# Fitting a nanobody to a phosphomevalonate dehydratase small subunit-like protein

The target is a protein from Actinomycetota that contains a phosphomevalonate dehydratase small subunit-like domain. The site on it combines helices with neighbouring strands and loops.

Target sequence, possibly a single domain: MTIDVRPLTPGTATGAPLRLDESLSFWGGFDATTGAIIDVHHPQRGETLTGRVLLMPAGRGSSSGSALLAEALRLGTAPAAIVLGRVDEIIALGAVVGEELYGVGCPVVSVEGELPSVGGFSAAVVRSDPDAGRGELELREG

Starting nanobody: QVQLQESGGGLVQPGGSLRLSCAASGTTRPILRMGWYRQAPGKERELVASITILGYTKYAESVEGRFTISRDNVKNTLYLQMNSLKPEDTAMYYCRDIVYNSWGQGTQVTVSS

This is the structural model for those sequences.
Amino acid sequence: MTIDVRPLTPGTATGAPLRLDESLSFWGGFDATTGAIIDVHHPQRGETLTGRVLLMPAGRGSSSGSALLAEALRLGTAPAAIVLGRVDEIIALGAVVGEELYGVGCPVVSVEGELPSVGGFSAAVVRSDPDAGRGELELREG
Amino acid sequence: QVQLQESGGGLVQPGGSLRLSCAASGTTRPILRMGWYRQAPGKERELVASITILGYTKYAESVEGRFTISRDNVKNTLYLQMNSLKPEDTAMYYCRDIVYNSWGQGTQVTVSS
């Protein structure tokens, strides 16, 4: 399954999809050293984001979340890509910082409608070229 | 939504220079990624240069070494210094907030003797 998405930060990445039912704050809800959700109130607490194509409605808006995503990119524990339910500049800034300061890319995109269900898919590919205005999320079976 | 206003276009001789400006208003946030695009008659709009909030730049091959993109994050203003202009640079030049896909109205650059 392939859908067009709004490109926010450049890159191409592949990983197993992980769709969050609720937004996650990278500040306080995520452990950059382990790559895990640590928010005790998050329904997917204990899930690991590392190397996944993360799908979530948005980040939970703290400017410190950009720094935590960038640190996770530096440490190698971040998602491979992030697919947002709506544009989130804090998440996008974290990816910009990670790529430009540490050389570690994280394509961030947003859907123009509802986030897709990921059940029945084992892999996702995000292709993002903001300068060209092209973004694509591909969900692969099996 | 952000509003983008280009200025600085005009008529110049080949080999001349122009400096384009684009003022962004209607937002208090720094714009994550901005770019200059151009459209010559009968051609599709193409990227000229882009720049991130941290100052990392990308240039089209046709302008590299001649054009310089820069930005002032305090004023939310984007610039394009165009040197060694050629007739092939004649186009309408547009400023874009790349993440939100917002465009200015354009400013005409005409390079002719």

Residues are numbered sequentially along each chain, without an antibody scheme. The target's site offers acidic E89, E100 and D131, basic R6, and nonpolar residues including L8, V87, L93, V96, V97 and P130. All structures and outcomes here are computed predictions, untested by experiment.

Each variant is made from and compared with the template, the best design so far.

## Around the target's D131 and E89

Problem: We change K to N at position 58 in CDR2 and V to I at position 99 in CDR3. The lysine forms a salt bridge with target D131, and the valine's backbone hydrogen-bonds to target R6. What is the predicted effect on binding?

Solution: Strongly positive, and both replacements enter the template. Binder N58 hydrogen-bonds to target D131, while I99 packs against target L8. The added nonpolar contact may help, but we cannot divide the credit.

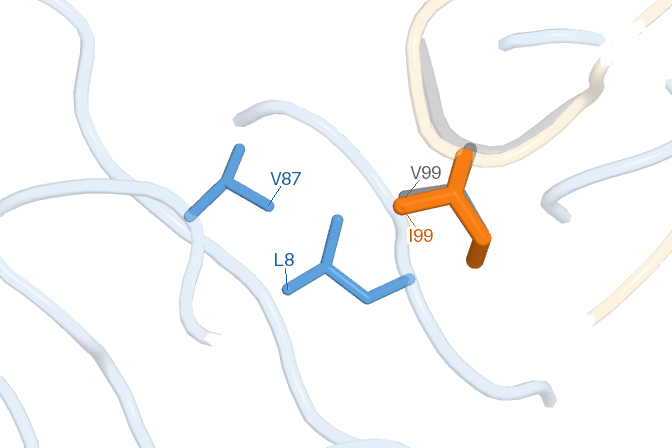
V to I at position 99, with the old side chain gray, the new one orange, and target L8 and V87 blue. Only one of the repeated predictions is pictured each time, with dashes for its possible hydrogen bonds; some don't hold up in repeat predictions, and the text doesn't count them.

Problem: Binder Y100, in CDR3, rests against target V87 and E89 and hydrogen-bonds to the latter. Does Y to R at position 100 give better affinity than the template has?

Solution: No, predicted affinity is poorer. Arginine pairs with target E89 but gives up the packing. Binder R29 loses its own salt bridge to that glutamate, and binder R96 its bond to the target's D131 backbone. The new arginine may simply compete with R29.

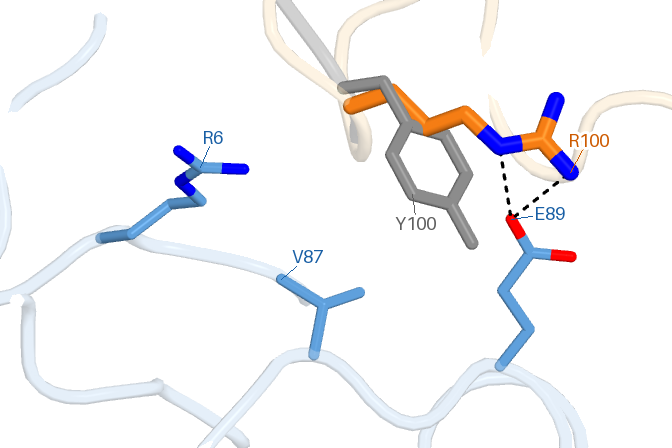
Y to R at position 100, beside target R6, V87 and E89.

## Along the target's helical surface

Problem: Binder G55, in CDR2, only grazes target E100. With G to L at position 55 as the sole difference, would binding remain the same?

Solution: Yes, it is predicted to stay about the same, and the template keeps glycine. Leucine makes hardly any contact either, so its bulk probably has nothing to bury against.

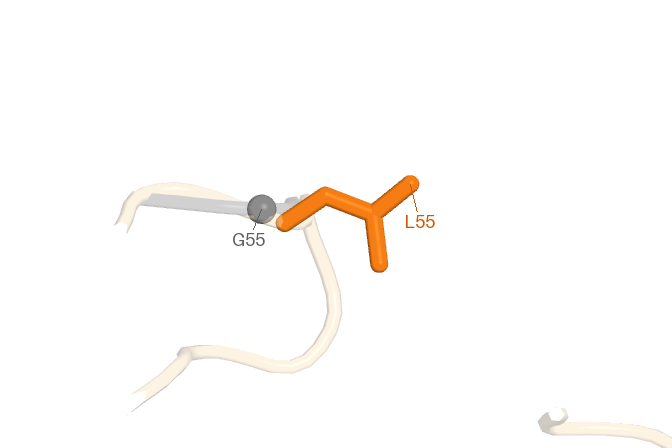
G to L at position 55, with no target residue near enough to draw.

Problem: We combine L to M at position 32 in CDR1 with Y to N at position 100. The leucine lies against target A92 and L93, the tyrosine against target V87 and E89. Is binding left intact?

Solution: No, modelled binding is badly impaired. Methionine packs against target E89 and L93, but asparagine merely brushes target R6. The missing ring is the likelier cause, though this variant does not isolate it.

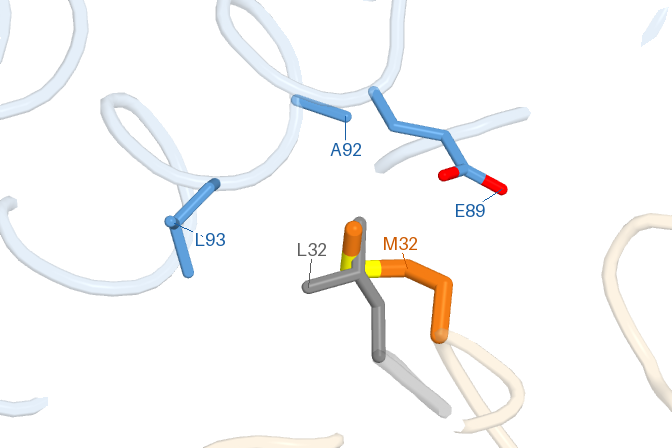
L to M at position 32, beside target E89, A92 and L93.

Problem: Binder L54, in CDR2, covers target V96, V97 and E100. What does L to V at position 54 do to binding?

Solution: The prediction is negative. Only the contact with target E100 survives, suggesting that valine is too short to reach the hydrophobic patch.

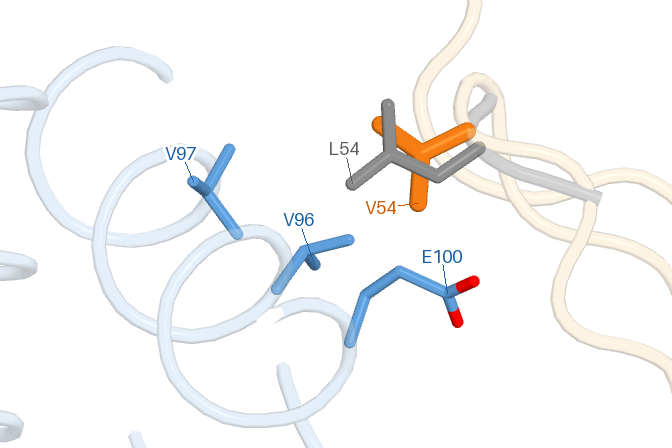
L to V at position 54, beside target V96, V97 and E100.

Problem: Its CDR2 neighbour I53 scarcely reaches target L93. Does I to N at position 53 improve affinity?

Solution: No, computed affinity is poorer. Asparagine makes the same marginal contact, so the contacts do not explain the loss.

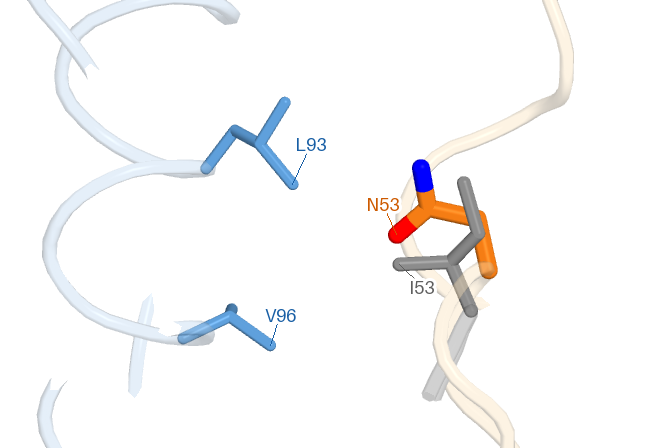
I to N at position 53, beside target L93 and V96.

## CDR3 and its partners

Problem: Binder I98 sits against target P130. If I to V at position 98 were the only change, would binding stay the same?

Solution: No, it is predicted to increase, and V98 joins the template. Valine still meets target P130. The smaller side chain may fit more comfortably, though the contacts show no difference.

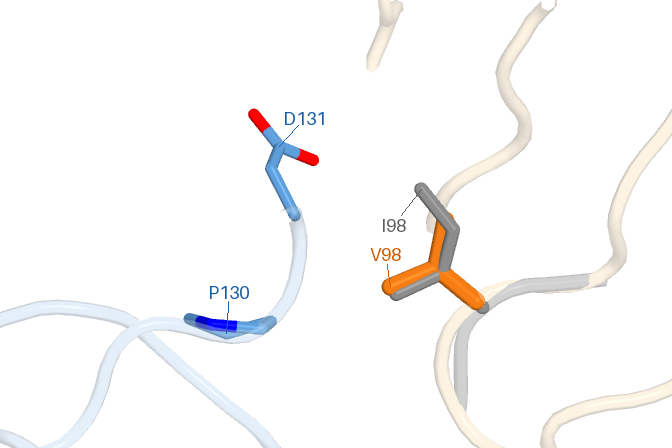
I to V at position 98, beside target P130 and D131.

Problem: Take L to T at position 54 together with V to Q at position 98. The leucine touches target V96, V97 and E100, and the valine touches target P130. Does binding survive unharmed?

Solution: No, predicted binding suffers. Threonine hydrogen-bonds to target E100 but leaves the target's valines, while glutamine stays on target P130 and bonds to D131. Among other shifts, binder R33 and R96 lose their bonds to that aspartate. The new polar contacts apparently fail to repay the losses, and either replacement could contribute.

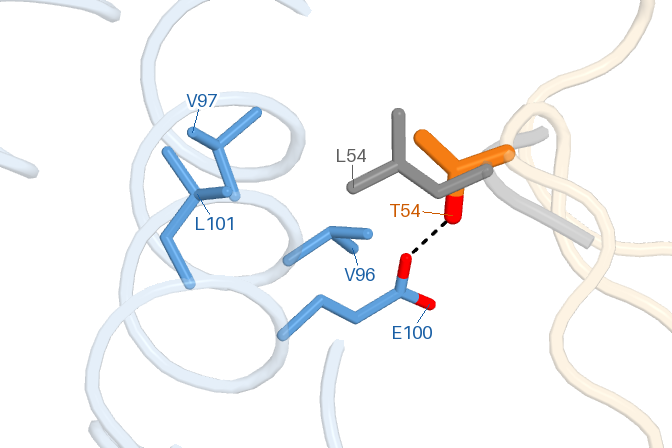
L to T at position 54, beside target V96, V97, E100 and L101.

Problem: With V98 in the template, binder Y100 still engages target V87 and E89. What effect does Y to R at position 100 have in this setting?

Solution: A negative one, by prediction. Arginine again forms a salt bridge with target E89 while binder R29 loses its own. In effect, one ion pair seems to displace another at the cost of the ring's packing.

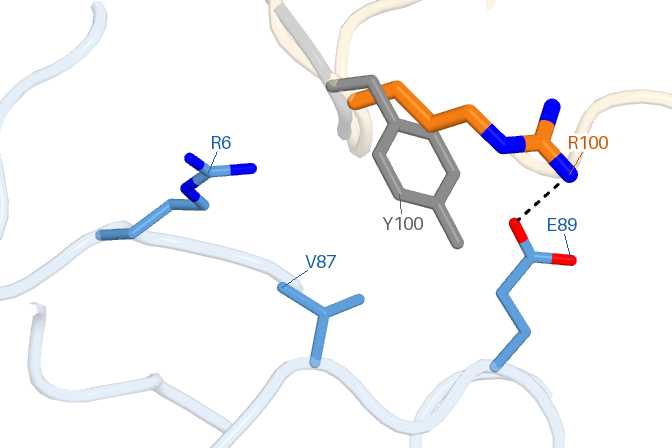
Y to R at position 100, with target R6, V87 and E89.

Problem: Suppose we remove the side chain that meets target V87 and E89 altogether. Does Y to G at position 100 give better affinity?

Solution: No, expected affinity is far poorer. Glycine has only a glancing contact with target R6. This single replacement points to the tyrosine side chain as an anchor, whose loss arginine may partly offset with its charge.

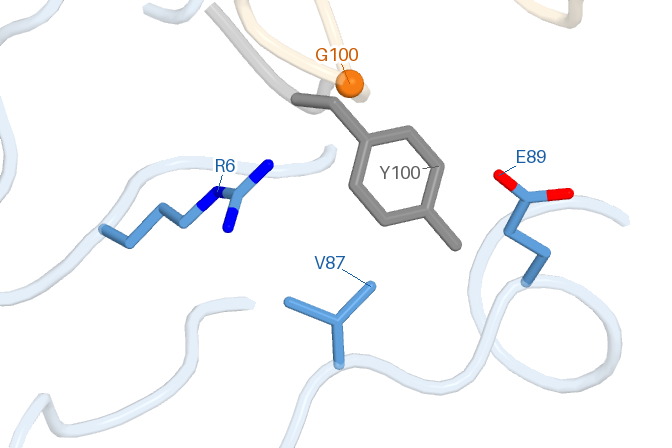
Y to G at position 100, beside target R6, V87 and E89.

## CDR2 and the target's E100

Problem: Binder T52 both packs against and hydrogen-bonds to target E100. Would binding be unchanged with only T to I at position 52?

Solution: No, it is predicted to fall sharply. Isoleucine keeps the packing but has no hydroxyl, probably leaving a partly covered carboxylate short of a partner.

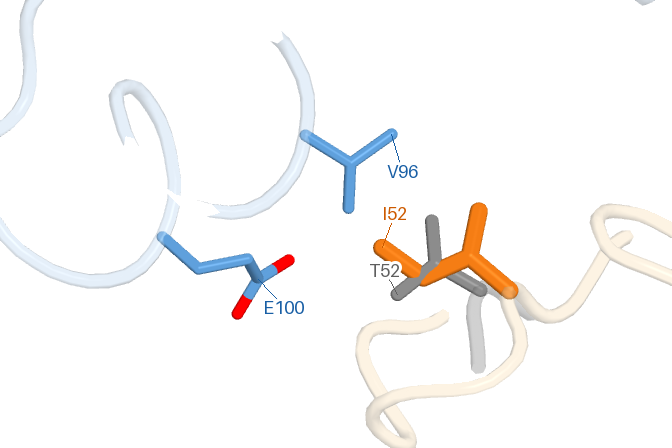
T to I at position 52, beside target V96 and E100.

Problem: We pair R to I at position 33 in CDR1 with Y to R at position 56. The original arginine forms a salt bridge with target D131, while the tyrosine leans on target E100 and bonds to its backbone. Does binding remain intact?

Solution: No, predicted binding is severely impaired. The nanobody cannot be placed reliably, so we have no new contacts to interpret. Losing the salt bridge is a plausible cause, but neither replacement is tested alone.

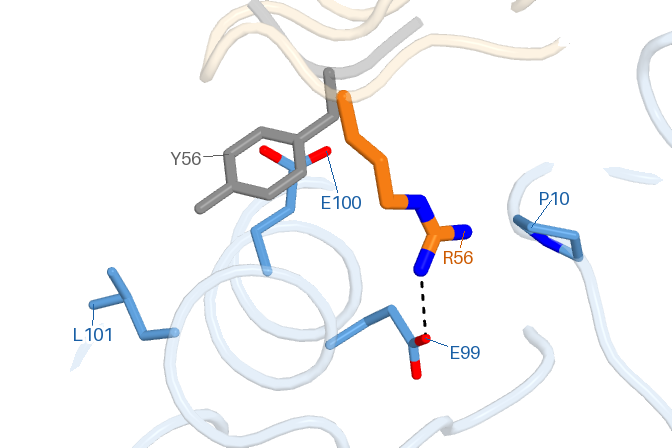
Y to R at position 56, beside target P10, E99, E100 and L101.

Problem: Now Y to F at position 56 removes just the hydroxyl from that tyrosine beside target E100. What is the effect on binding?

Solution: Neutral in the prediction, so the template stands. Phenylalanine still packs against target E100 and hydrogen-bonds to it through the binder's backbone. The hydroxyl appears dispensable.

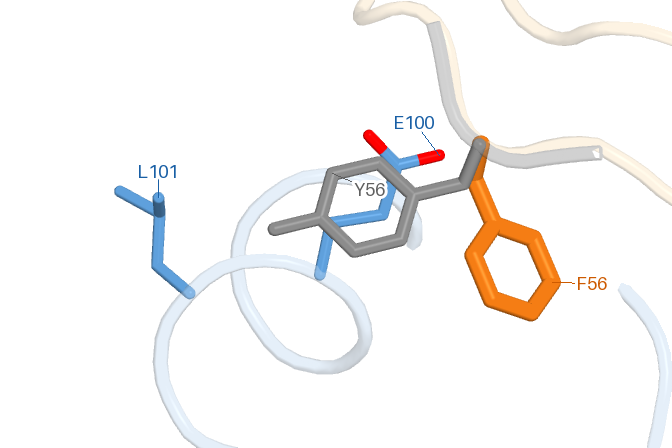
Y to F at position 56, beside target E100 and L101.

Problem: Return to binder T52, with its packing and hydrogen bond at target E100. Does T to H at position 52 raise affinity?

Solution: No, modelled affinity drops. Histidine keeps both interactions and reaches target V96, and binder Y100 gains a backbone bond to target R6, so contacts alone do not explain this. The ring may crowd the site, while its hydrogen bond may make it less costly than isoleucine.

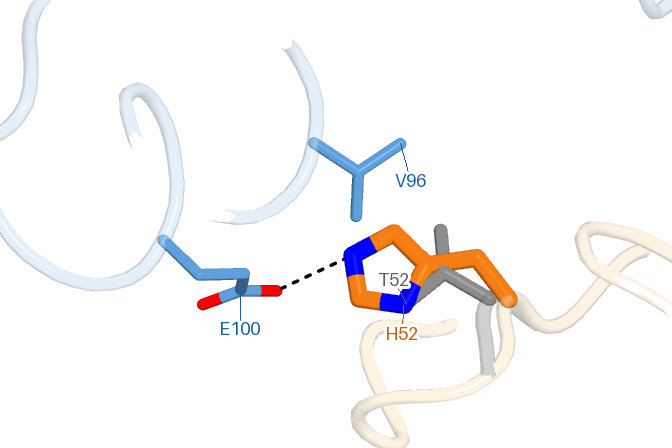
T to H at position 52, beside target V96 and E100.

Problem: Binder Y56 lies against target E100 and bonds to its backbone. If Y to A at position 56 were the only difference, would binding hold steady?

Solution: No, it is predicted to increase, and A56 enters the template. Alanine still touches target E100 and bonds to it through its own backbone. That needs no ring, and shedding the bulk may let the loop settle better.

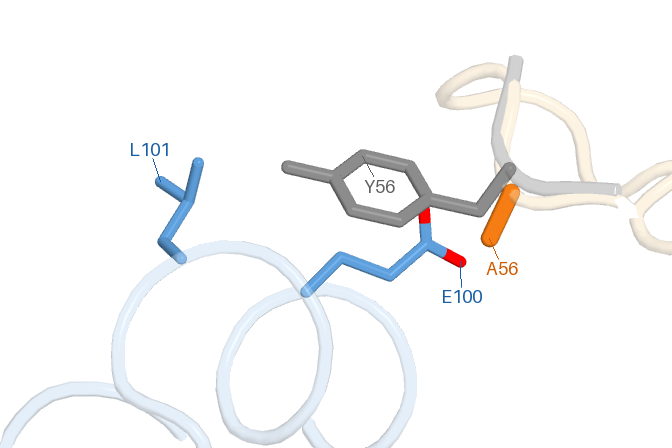
Y to A at position 56, beside target E100 and L101.

## From the target's L93 to D131

Problem: Binder L32 now rests on target E89 and L93. Does L to I at position 32 leave binding intact?

Solution: Yes, computed binding is essentially untouched, and the template keeps leucine. Isoleucine meets the same residues, while a backbone bond to target R6 passes from binder I99 to Y100. Either isomer seems to suit this surface.

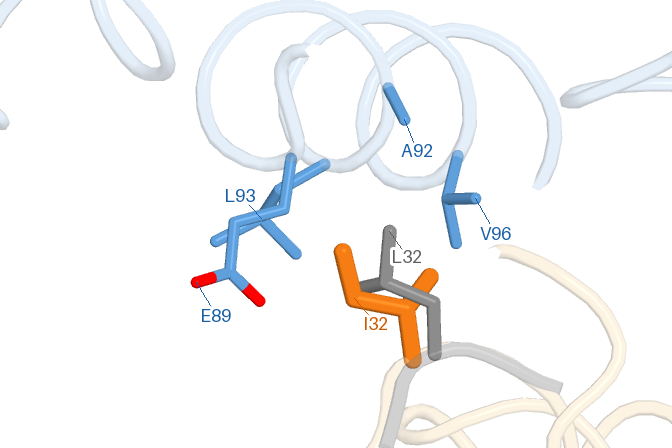
L to I at position 32, beside target E89, A92, L93 and V96.

Problem: Binder R96, in CDR3, hydrogen-bonds to the backbone of target P130 and D131. How does R to H at position 96 affect binding?

Solution: Negatively, according to the prediction. Histidine makes no lasting contact with the target, probably because it lacks arginine's reach to those backbone carbonyls.

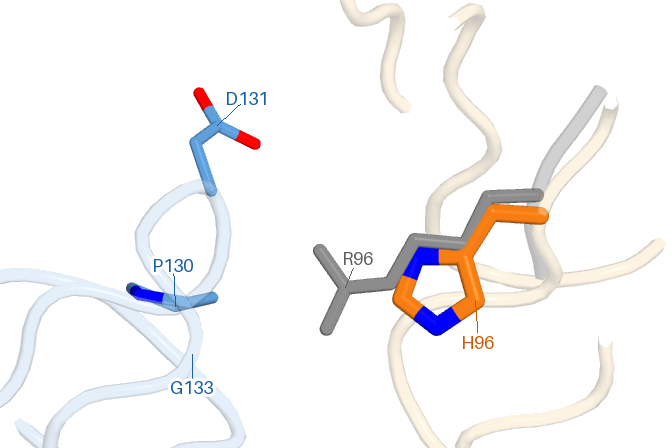
R to H at position 96, beside target P130, D131 and G133.

Problem: Consider N to G at position 58 with I to V at position 99. The asparagine hydrogen-bonds to target D131, while the isoleucine touches target L8 and bonds through its backbone to target R6. Is affinity better than the template's?

Solution: No, predicted affinity is much poorer. Glycine holds no stable contact, and valine keeps the backbone bond but misses target L8. Both losses could matter, and we cannot separate them.

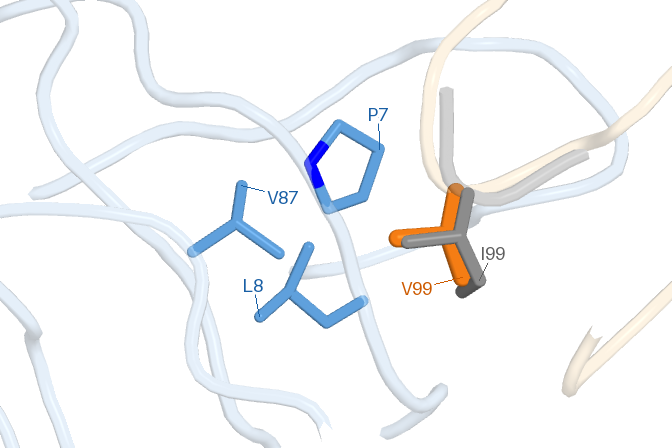
I to V at position 99, beside target P7, L8 and V87.

## The whole interface

The best design overall: QVQLQESGGGLVQPGGSLRLSCAASGTTRPILRMGWYRQAPGKERELVASITILGATNYAESVEGRFTISRDNVKNTLYLQMNSLKPEDTAMYYCRDVIYNSWGQGTQVTVSS

It carries K to N at position 58, V to I at position 99, I to V at position 98 and Y to A at position 56. It is predicted to bind far better than the starting nanobody, with a confidently modelled interface.

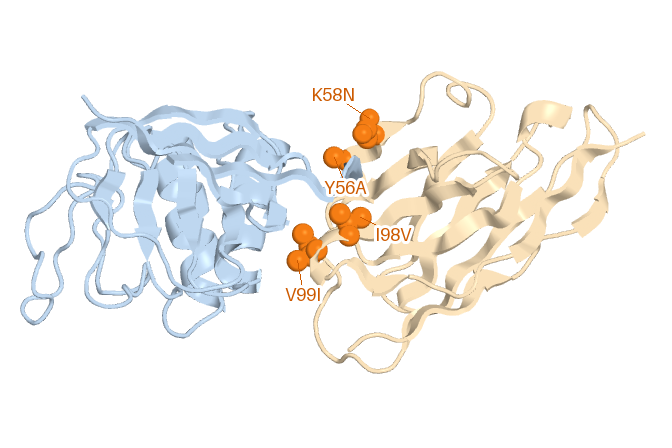
The final complex, with the target pale blue, the binder pale orange and side chains that differ from the start as orange spheres.

So what does this target want? Around its P130 and D131, the predictions favor a long arginine at binder position 96 and a compact valine at 98. They favor asparagine at 58 together with isoleucine at 99, which reaches target L8. Binder R33, Y37, L47 and S50 also meet target D131, though their separate contributions are untested.

At target V87 and E89, the predictions favor tyrosine at binder position 100, with R29 left paired to the glutamate and leucine or isoleucine at 32. Along target V96, V97 and E100, they favor a small hydrogen-bonding threonine at binder position 52, leucine's nonpolar reach at 54, and alanine over an aromatic ring at 56.

They argue against giving up the binder's tyrosine at 100, shortening 54 or 96, making 52 nonpolar or bulky, or putting asparagine at 53. Even at this acidic site, a new salt bridge or hydrogen bond has to be weighed against the contacts it displaces.